The starting design was an antibody Fv modelled against an archaeal protein containing an antitoxin SocA-like Panacea domain.

Target: MSSKEIVAYVMWKLGCTHPFRISRLLLLAEYSYRETYGKALAEDLTYRGAEFGFYIEELPRIIEKYEKSGCIERDEQRKCLKFTCNPPSLSGAEKKLLDKIIDETRKLEDKQLNKLVLHHPLYSEIVKEMR

Starting design: VH: EVQLVQSGAEVKKPGESLNISCKASGYSFTDYLIAWVRQLPGKGLEWMGIIDLEIDQTRYSPSFQGQVTISADKSISTAYLQWRSLKASDSAVYYCARDPDEEDKDGLWGRGTLVTVSS VL: QSVLTQPPSVSGAPGQRVTISCAGSSSNIGEYDYLYWYQQLPGTAPKLLIYGSNKRASGVPDRFSGSKSGTSASLAITGLQAEDEADYYCQSLDRRIKGTSVFGTGTKVTVL

Predicted structure:
Amino acid sequence: MSSKEIVAYVMWKLGCTHPFRISRLLLLAEYSYRETYGKALAEDLTYRGAEFGFYIEELPRIIEKYEKSGCIERDEQRKCLKFTCNPPSLSGAEKKLLDKIIDETRKLEDKQLNKLVLHHPLYSEIVKEMR
Amino acid sequence: EVQLVQSGAEVKKPGESLNISCKASGYSFTDYLIAWVRQLPGKGLEWMGIIDLEIDQTRYSPSFQGQVTISADKSISTAYLQWRSLKASDSAVYYCARDPDEEDKDGLWGRGTLVTVSS
Amino acid sequence: QSVLTQPPSVSGAPGQRVTISCAGSSSNIGEYDYLYWYQQLPGTAPKLLIYGSNKRASGVPDRFSGSKSGTSASLAITGLQAEDEADYYCQSLDRRIKGTSVFGTGTKVTVL
């Protein structure tokens, strides 16, 4: 499925969120999808190592595109982004997987979420080395 | 080979309708935003609006809201700029442009369509 | 309306450095990282020079550089050449117009 749609759904579901948290949820979803279905959830995303973990190369472009389309509202005080268009329709399997991950991690702070993501057995297989 | 080909120059009278086109080739049309830009004779660039072809969302500058319609036909990779009733003040060059991003380092623009509206 | 103000013209001799300012506000340049610069040679369509405030587009020489600080942006051209004689425009989103875009007023660069 389209990574742009998955990003939009995650943002819509979380309300006002930061790209750091979006990226961690996306990688958790990738882990779960590969463990369940044996294939990538979003083949068009590149996870690359960085000093503080990893980043998704395409995420800034996806956010910029949605913002130019009028689908993102910024909260200056909270430093977060809110998706303001209609959420995309995901498949039942994708939606259930994402909803479960979001609900299970909602209470975790960003540091706790990052630790969970970085210690997963599939991390080194998915996340490419730093440039 | 990657290009935006705009329709030819137009000479119209006030009150007439007009639909000018911008045909994309050499890339995946729906992966990028298309913007329309006006340039009045001897003047600078004016951003008119943009269309997101993946989610079918169109945005207009306040100055152009209600004055033009931006649309597209994905089956022929073509974007459109349309007037229902032209005014003499619409005489200008109109450009279409693919909105840039980190993977589009070329900044793709059409050559422009000259529209002349006079009685 | 123009909310990004540029000087109408700047000039320099071949080999010199010129800078073009783009003065905005907290609702545009101060808010967004999506700042662009375009070059328009006489009688031609605009061409992308800079995206993301400071990243050069394909084929753009190192002598072009973009920067941004606070509510203003700047395009610098070092080693000025005759072919750099053109009009230059900045572009940003603006929150006051619901995140739609605006071009700067434009600057004519003259090579002496």

H: and L: mark the heavy and light chains, target residues carry no prefix, and numbering runs sequentially along each chain. Every structure here was computed, and every outcome is an estimate rather than a measurement.

The Fv sat across the target helix spanning Arg61 to Ser69. Lys68 lay among H:Leu33, H:Asp99, L:Tyr36 and L:Leu93, forming a salt bridge with the aspartate. On one side, CDR-H2 reached Lys4 and Ser69. On the other, CDR-L1 met Glu67 and the strand residue Arg74, while L:Arg95 paired with Glu76. Each step was compared with the parent sequence, meaning the top design up to that point.

## Step 1: CDR-H2

Swapping H:Leu53 to Pro left predicted affinity essentially unchanged. Neither residue kept up any contact with the target. Next door, H:Asp52 traded its Lys4 salt bridge for one with Lys65 and lost its hydrogen bond to Ser69, suggesting a rearrangement without net benefit. The starting design remained the parent.

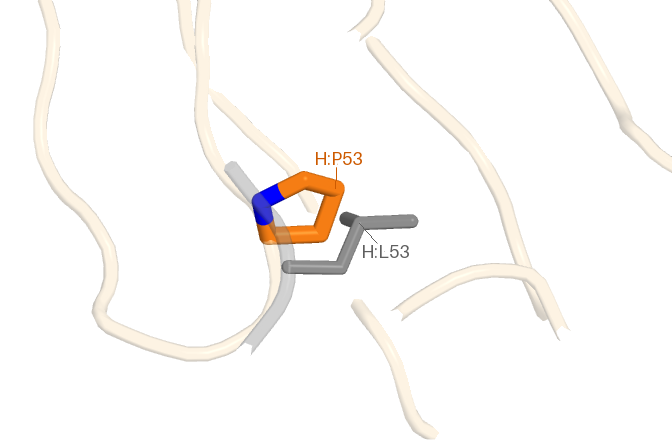
H:Leu53 to Pro, with no target residue near enough to draw; close-ups show old side chains in gray, new ones in orange and target residues in blue. Throughout, dashed lines are the polar contacts of just the one model drawn; the discussion ignores those that don't recur across predictions.

## Step 2: CDR-H2 and CDR-H3

H:Asp52 to Trp, H:Asp101 to Gly and H:Lys105 to Pro together increased predicted affinity. The aspartate at H:52 had made polar contacts with Lys4 and Ser69, whereas tryptophan lay against Lys4, Lys65, Tyr66 and Ser69. A broad ring plausibly suits this patch, since lysine stems and tyrosine offer nonpolar surface. H:Gly101 gave up most of the old Arg61 contact, and H:105 stayed off the interface. Their separate contributions are unknown, and all three swaps were carried forward.

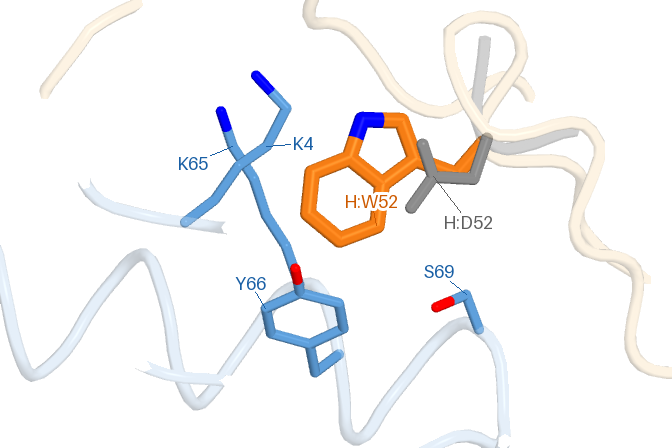
H:Asp52 to Trp beside Lys4, Lys65, Tyr66 and Ser69.

## Step 3: CDR-H2, CDR-L1 and CDR-L3

With H:Thr58 to Ile, L:Glu31 to Arg and L:Ser101 to Asn, predicted affinity decreased sharply. L:Glu31 had formed a salt bridge with Arg74, but arginine managed only a hydrogen bond to its backbone. The charge reversal is a reasonable suspect, because the other two positions had little or no target contact, though it was not tested alone. The parent was kept.

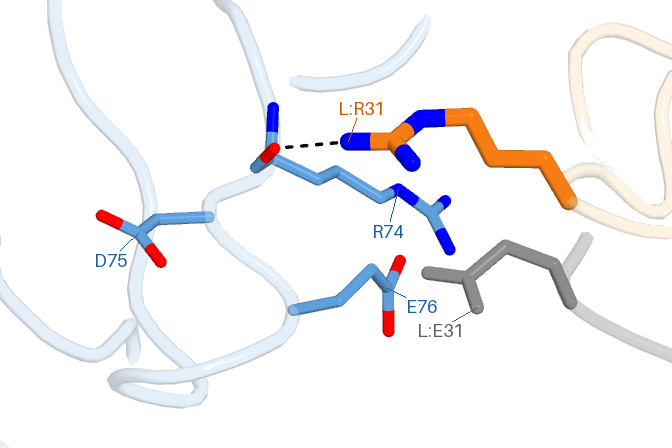
L:Glu31 to Arg near Arg74, Asp75 and Glu76.

## Step 4: CDR-L3

The single swap L:Leu93 to Pro caused a large decrease in predicted affinity and was dropped. Leucine had rested against Glu67 and Lys68, and proline reached neither. Losing that nonpolar cover probably mattered, and proline may also have distorted the loop.

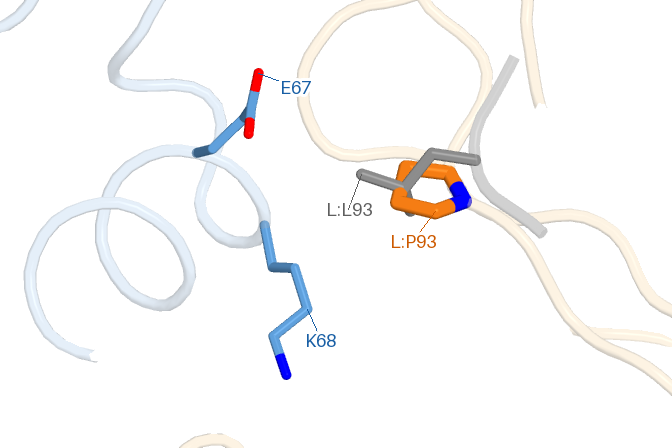
L:Leu93 to Pro beside Glu67 and Lys68.

## Step 5: CDR-H1 and CDR-L1

Combining H:Asp31 to Ser, L:Tyr32 to Ser and L:Tyr36 to Asp decreased predicted affinity steeply. H:31 lost its Lys65 salt bridge, and L:Ser32 only grazed Arg74, where the ring had sat. L:Tyr36 had hydrogen-bonded to Glu64 and Lys68. Aspartate formed salt bridges with Arg61 and Lys68 but put a negative charge near Glu64. The whole Fv also shifted, making blame hard to assign. None of the swaps was retained.

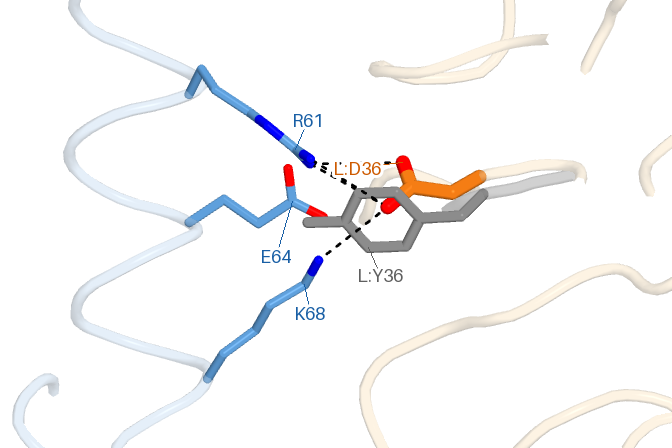
L:Tyr36 to Asp near Arg61, Glu64 and Lys68, with the old binder laid onto the new pose.

## Step 6: CDR-L3

On its own, L:Arg95 to Asn decreased predicted affinity substantially. The long arginine had made a salt bridge with Glu76, which the short, neutral asparagine did not reach. L:Glu31 also ended up near Glu76, so in this background an attraction appears to have given way to a repulsion. The parent stood.

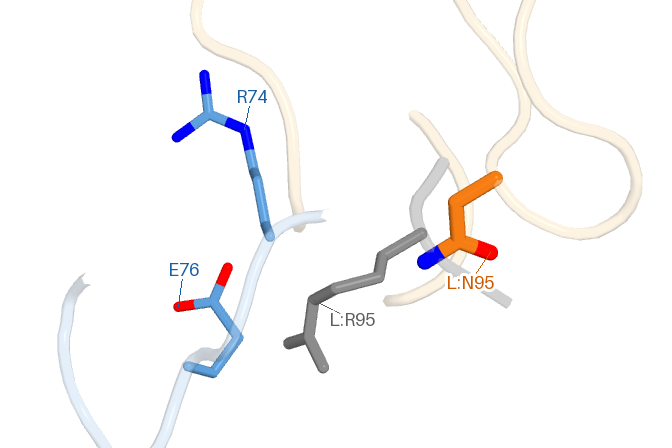
L:Arg95 to Asn near Arg74 and Glu76.

## Step 7: CDR-H2, CDR-H3 and CDR-L3

H:Glu54 to Asp, H:Pro100 to Leu and L:Arg95 to Gln produced a large decrease in predicted affinity. Two salt bridges disappeared, as the shorter H:Asp54 hardly reached Lys4 and L:Gln95 let go of Glu76. The backbone hydrogen bond at H:100 moved from Arg61 to Lys68. Losing charge pairs on both flanks may explain the result, and the set was discarded.

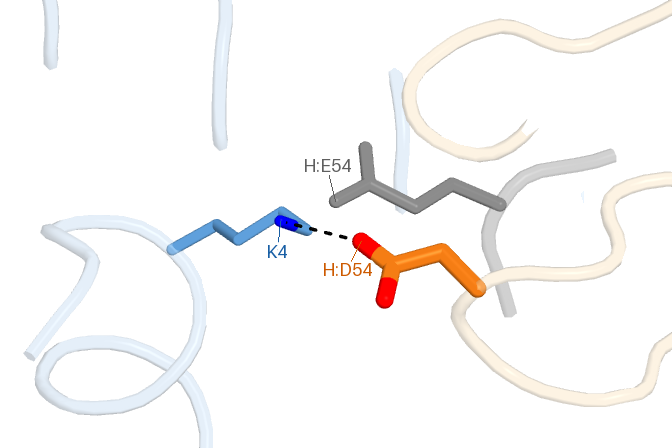
H:Glu54 to Asp beside Lys4.

## Step 8: CDR-H2, CDR-H3 and CDR-L1

After H:Glu54 to His, H:Glu103 to Asn and L:Glu31 to Asp, predicted affinity decreased greatly. The Fv could not be placed reliably, so its new contacts are unknown. In the parent, which was kept, H:Glu54 paired with Lys4, H:Glu103 with Arg61 and Lys65, and L:Glu31 with Arg74. Removing two acids and shortening the third may have disturbed too many pairings at once.

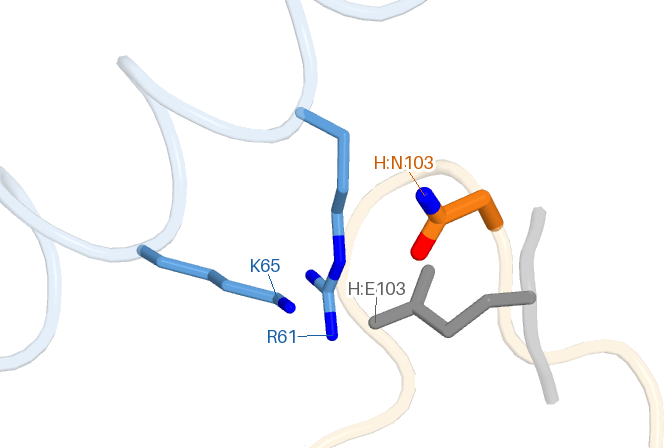
H:Glu103 to Asn near Arg61 and Lys65, with the variant laid onto the parent's pose.

## Step 9: CDR-H1, CDR-H3 and CDR-L1

H:Asp31 to Phe, H:Pro100 to Glu and L:Tyr32 to Phe led to a steep decrease in predicted affinity and were rejected. Again, no trustworthy binding arrangement emerged. The original residues had contacted Lys65, Arg61 and Arg74, respectively. Phenylalanine cannot reproduce the aspartate's salt bridge, and losing proline may have loosened CDR-H3, but both explanations are conjecture.

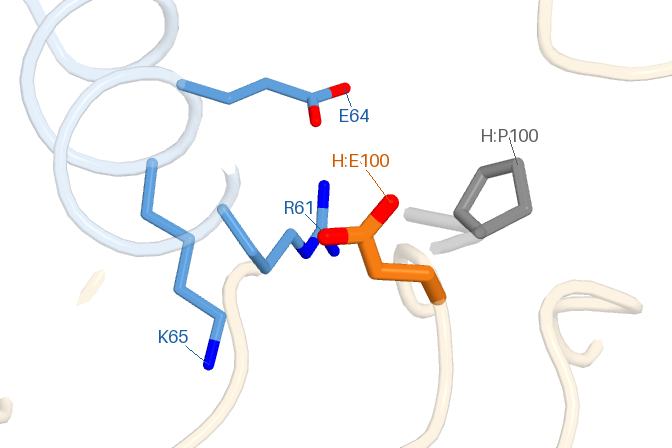
H:Pro100 to Glu near Arg61, Glu64 and Lys65, with the variant laid onto the parent's pose.

## Step 10: CDR-H2 and CDR-L3

When H:Leu53 to Pro, H:Glu54 to Asp and L:Arg95 to Asn were combined, predicted affinity increased. This time H:Asp54 preserved the Lys4 salt bridge, and H:Ile55 also settled against Lys4. H:Pro53 touched nothing, but may have shaped the loop to suit the shorter acid. L:Asn95 again lost Glu76, while L:Lys98 gained contact with Gly70.

All three entered the parent sequence. None had appeared in an improved design before, so their effects evidently depended on context.

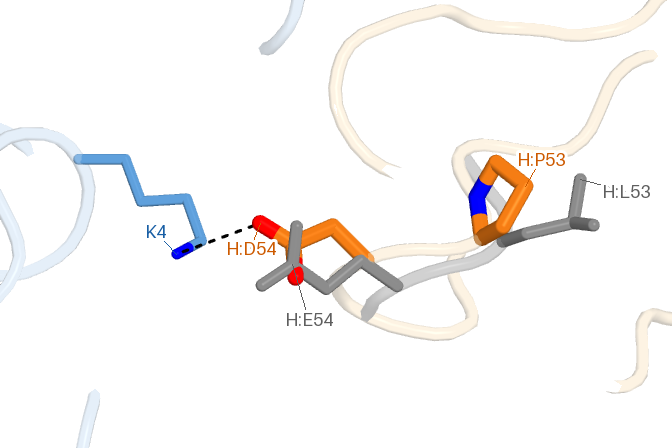
H:Glu54 to Asp and H:Leu53 to Pro, shown with Lys4.

## Step 11: CDR-H3, CDR-L1 and CDR-L3

H:Gly101 to Leu, L:Tyr36 to Phe and L:Leu93 to Met made no clear difference to predicted affinity. Leucine filled space against Arg61 and Glu64 that glycine had scarcely used, and methionine covered Glu67 as well as Lys68. Phenylalanine, lacking a hydroxyl, lost the hydrogen bond to Lys68. Gains and losses may have cancelled, and the parent was unchanged.

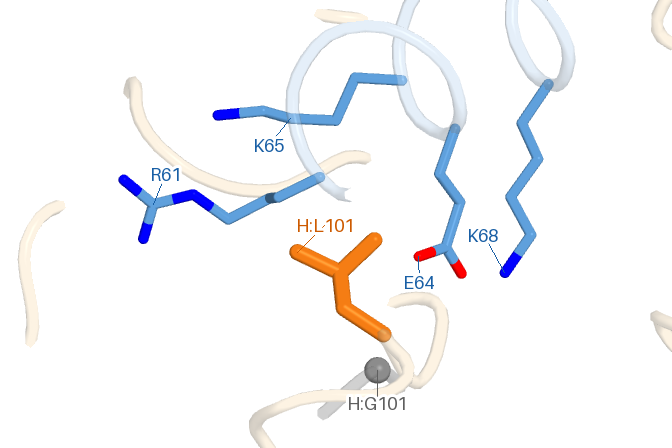
H:Gly101 to Leu beside Arg61, Glu64, Lys65 and Lys68.

## Step 12: CDR-H2, CDR-H3 and CDR-L1

With H:Asp54 to Phe, H:Gly101 to Tyr and L:Tyr36 to Val, predicted affinity decreased. H:Phe54 touched Lys4 and Glu5 but could not form a salt bridge, and L:Val36 fell short of Lys68. H:Tyr101 spread over Arg61, Glu64 and Lys65, yet the added surface apparently did not repay the lost polar contacts. These swaps were set aside.

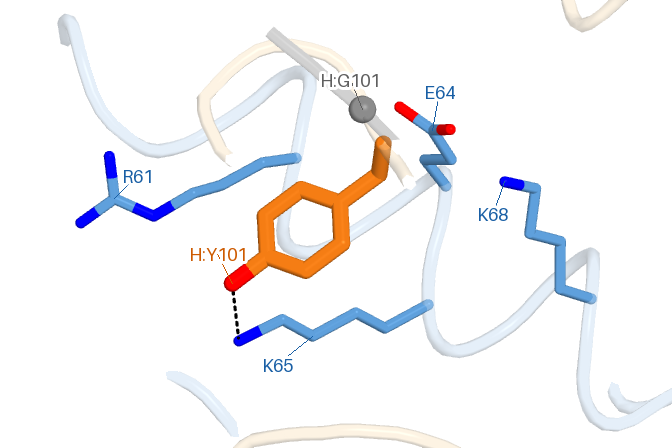
H:Gly101 to Tyr beside Arg61, Glu64, Lys65 and Lys68.

## Step 13: CDR-H1, CDR-H2 and CDR-L1

H:Leu33 to Ile, H:Trp52 to Tyr and L:Tyr32 to Arg brought a decrease in predicted affinity, so the parent stayed. Isoleucine kept all of leucine's partners, while the smaller ring at H:52 lost Lys4. Where L:Tyr32 had lain against Glu67 and Arg74, arginine formed salt bridges with Glu67 and Glu76 but faced the positive Arg74. That mixed-charge patch may suit a neutral ring better.

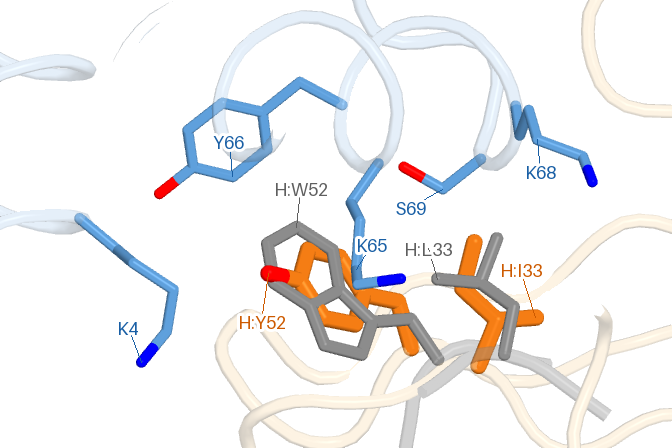
H:Trp52 to Tyr and H:Leu33 to Ile among Lys4, Lys65, Tyr66, Lys68 and Ser69.

## Step 14: CDR-H2, CDR-H3 and CDR-L1

Following H:Trp52 to Val, H:Glu103 to Trp and L:Tyr34 to Gln, predicted affinity held about level. Valine kept only Tyr66, and glutamine gave up most of the tyrosine's hold on Glu64, Glu67 and Lys68. The Fv shifted, however, and H:Trp103 extended the Arg61 contact to Pro60 and Glu64, hydrogen-bonding to the latter. That may have compensated, but the variant did not replace the parent.

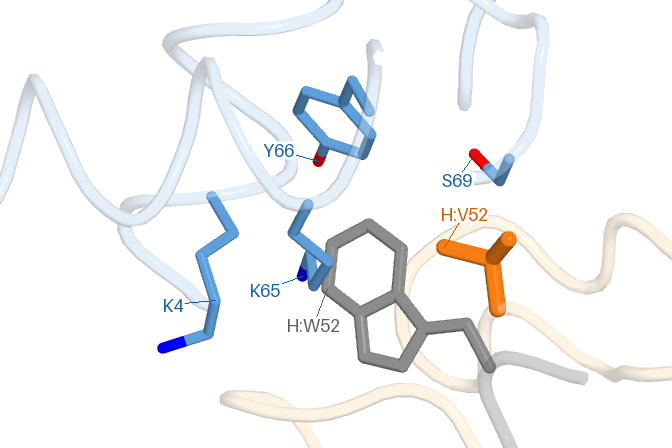
H:Trp52 to Val near Lys4, Lys65, Tyr66 and Ser69.

## Step 15: CDR-L3

L:Lys98 to Tyr, made alone, increased predicted affinity and was carried forward. Lysine had touched Gly70 and Glu73 without forming a salt bridge, and tyrosine touched only Glu73. A more rigid ring might sit better against this strand, but the contacts do not explain the gain.

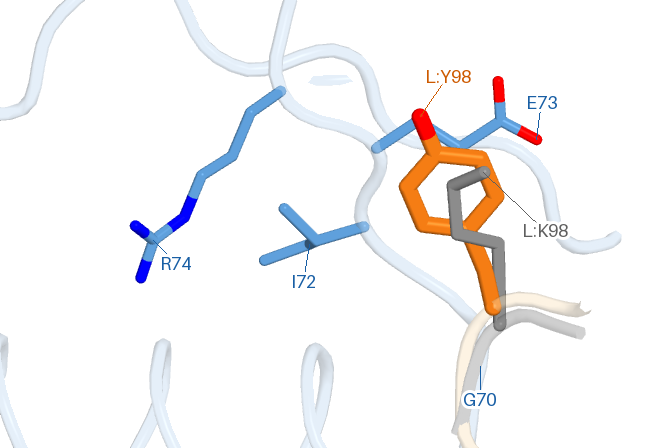
L:Lys98 to Tyr near Gly70, Ile72, Glu73 and Arg74.

## Step 16: CDR-H1, CDR-H2 and CDR-L1

H:Leu33 to Gln, H:Gln57 to Asn and L:Glu31 to Tyr decreased predicted affinity markedly. The modelled placement was too uncertain to read contacts from. The swaps had made the leucine over Lys65, Lys68 and Ser69 polar, shortened the glutamine bonded to Ser69's backbone, and removed Arg74's acidic partner. Any of these could have contributed, and none was kept.

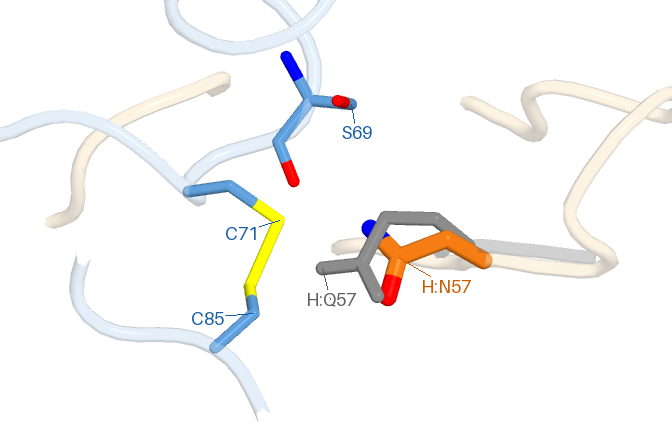
H:Gln57 to Asn near Ser69, Cys71 and Cys85, with the variant laid onto the parent's pose.

## What the predictions favor

The best design came from step 15, with a confidently modelled interface and predicted affinity far above the start. It carried H:Trp52, H:Pro53, H:Asp54, H:Gly101, H:Pro105, L:Asn95 and L:Tyr98.

Final design: VH: EVQLVQSGAEVKKPGESLNISCKASGYSFTDYLIAWVRQLPGKGLEWMGIIWPDIDQTRYSPSFQGQVTISADKSISTAYLQWRSLKASDSAVYYCARDPGEEDPDGLWGRGTLVTVSS VL: QSVLTQPPSVSGAPGQRVTISCAGSSSNIGEYDYLYWYQQLPGTAPKLLIYGSNKRASGVPDRFSGSKSGTSASLAITGLQAEDEADYYCQSLDNRIYGTSVFGTGTKVTVL

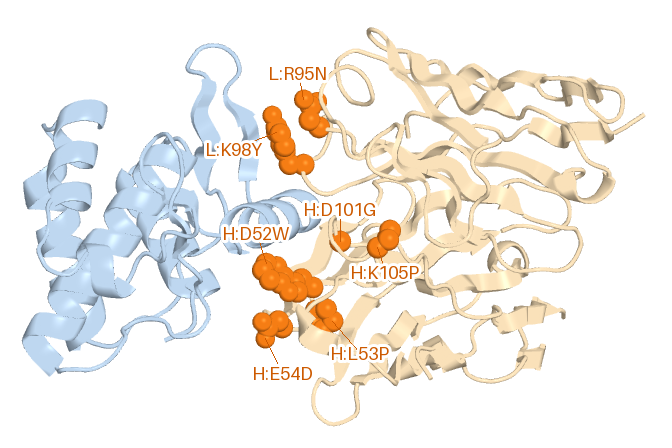
The final complex, with the target in pale blue, the binder in pale orange and side chains that differ from the start as orange spheres.

On the central helix, the predictions favor surrounding Lys68 with nonpolar side chains at H:33 and L:93, an acid at H:99 and a hydrogen-bonding tyrosine at L:36. L:Tyr34 covered Glu64 and Glu67, and H:Trp52 covered Lys4, Lys65 and Tyr66, although a shifted pose managed without both.

On the flanks, they favor acids at H:54 for Lys4 and L:31 for Arg74, with tyrosines at L:32 against Arg74 and L:98 against Glu73. H:Gln57 and H:Arg59 supplied hydrogen bonds to the backbone of Ser69 and Gly70. Only the L:98 gain was isolated, so support for the rest comes mostly from grouped swaps and modelled contacts.

The predictions argue against proline at L:93 and, more tentatively, against positive charge beside Arg74 or removing the acids at H:31, H:54 and L:31. Bulk at H:101 brought no net gain in the combinations tried. The L:Arg95 bridge to Glu76 was costly to lose alone, and became dispensable only alongside the two CDR-H2 swaps.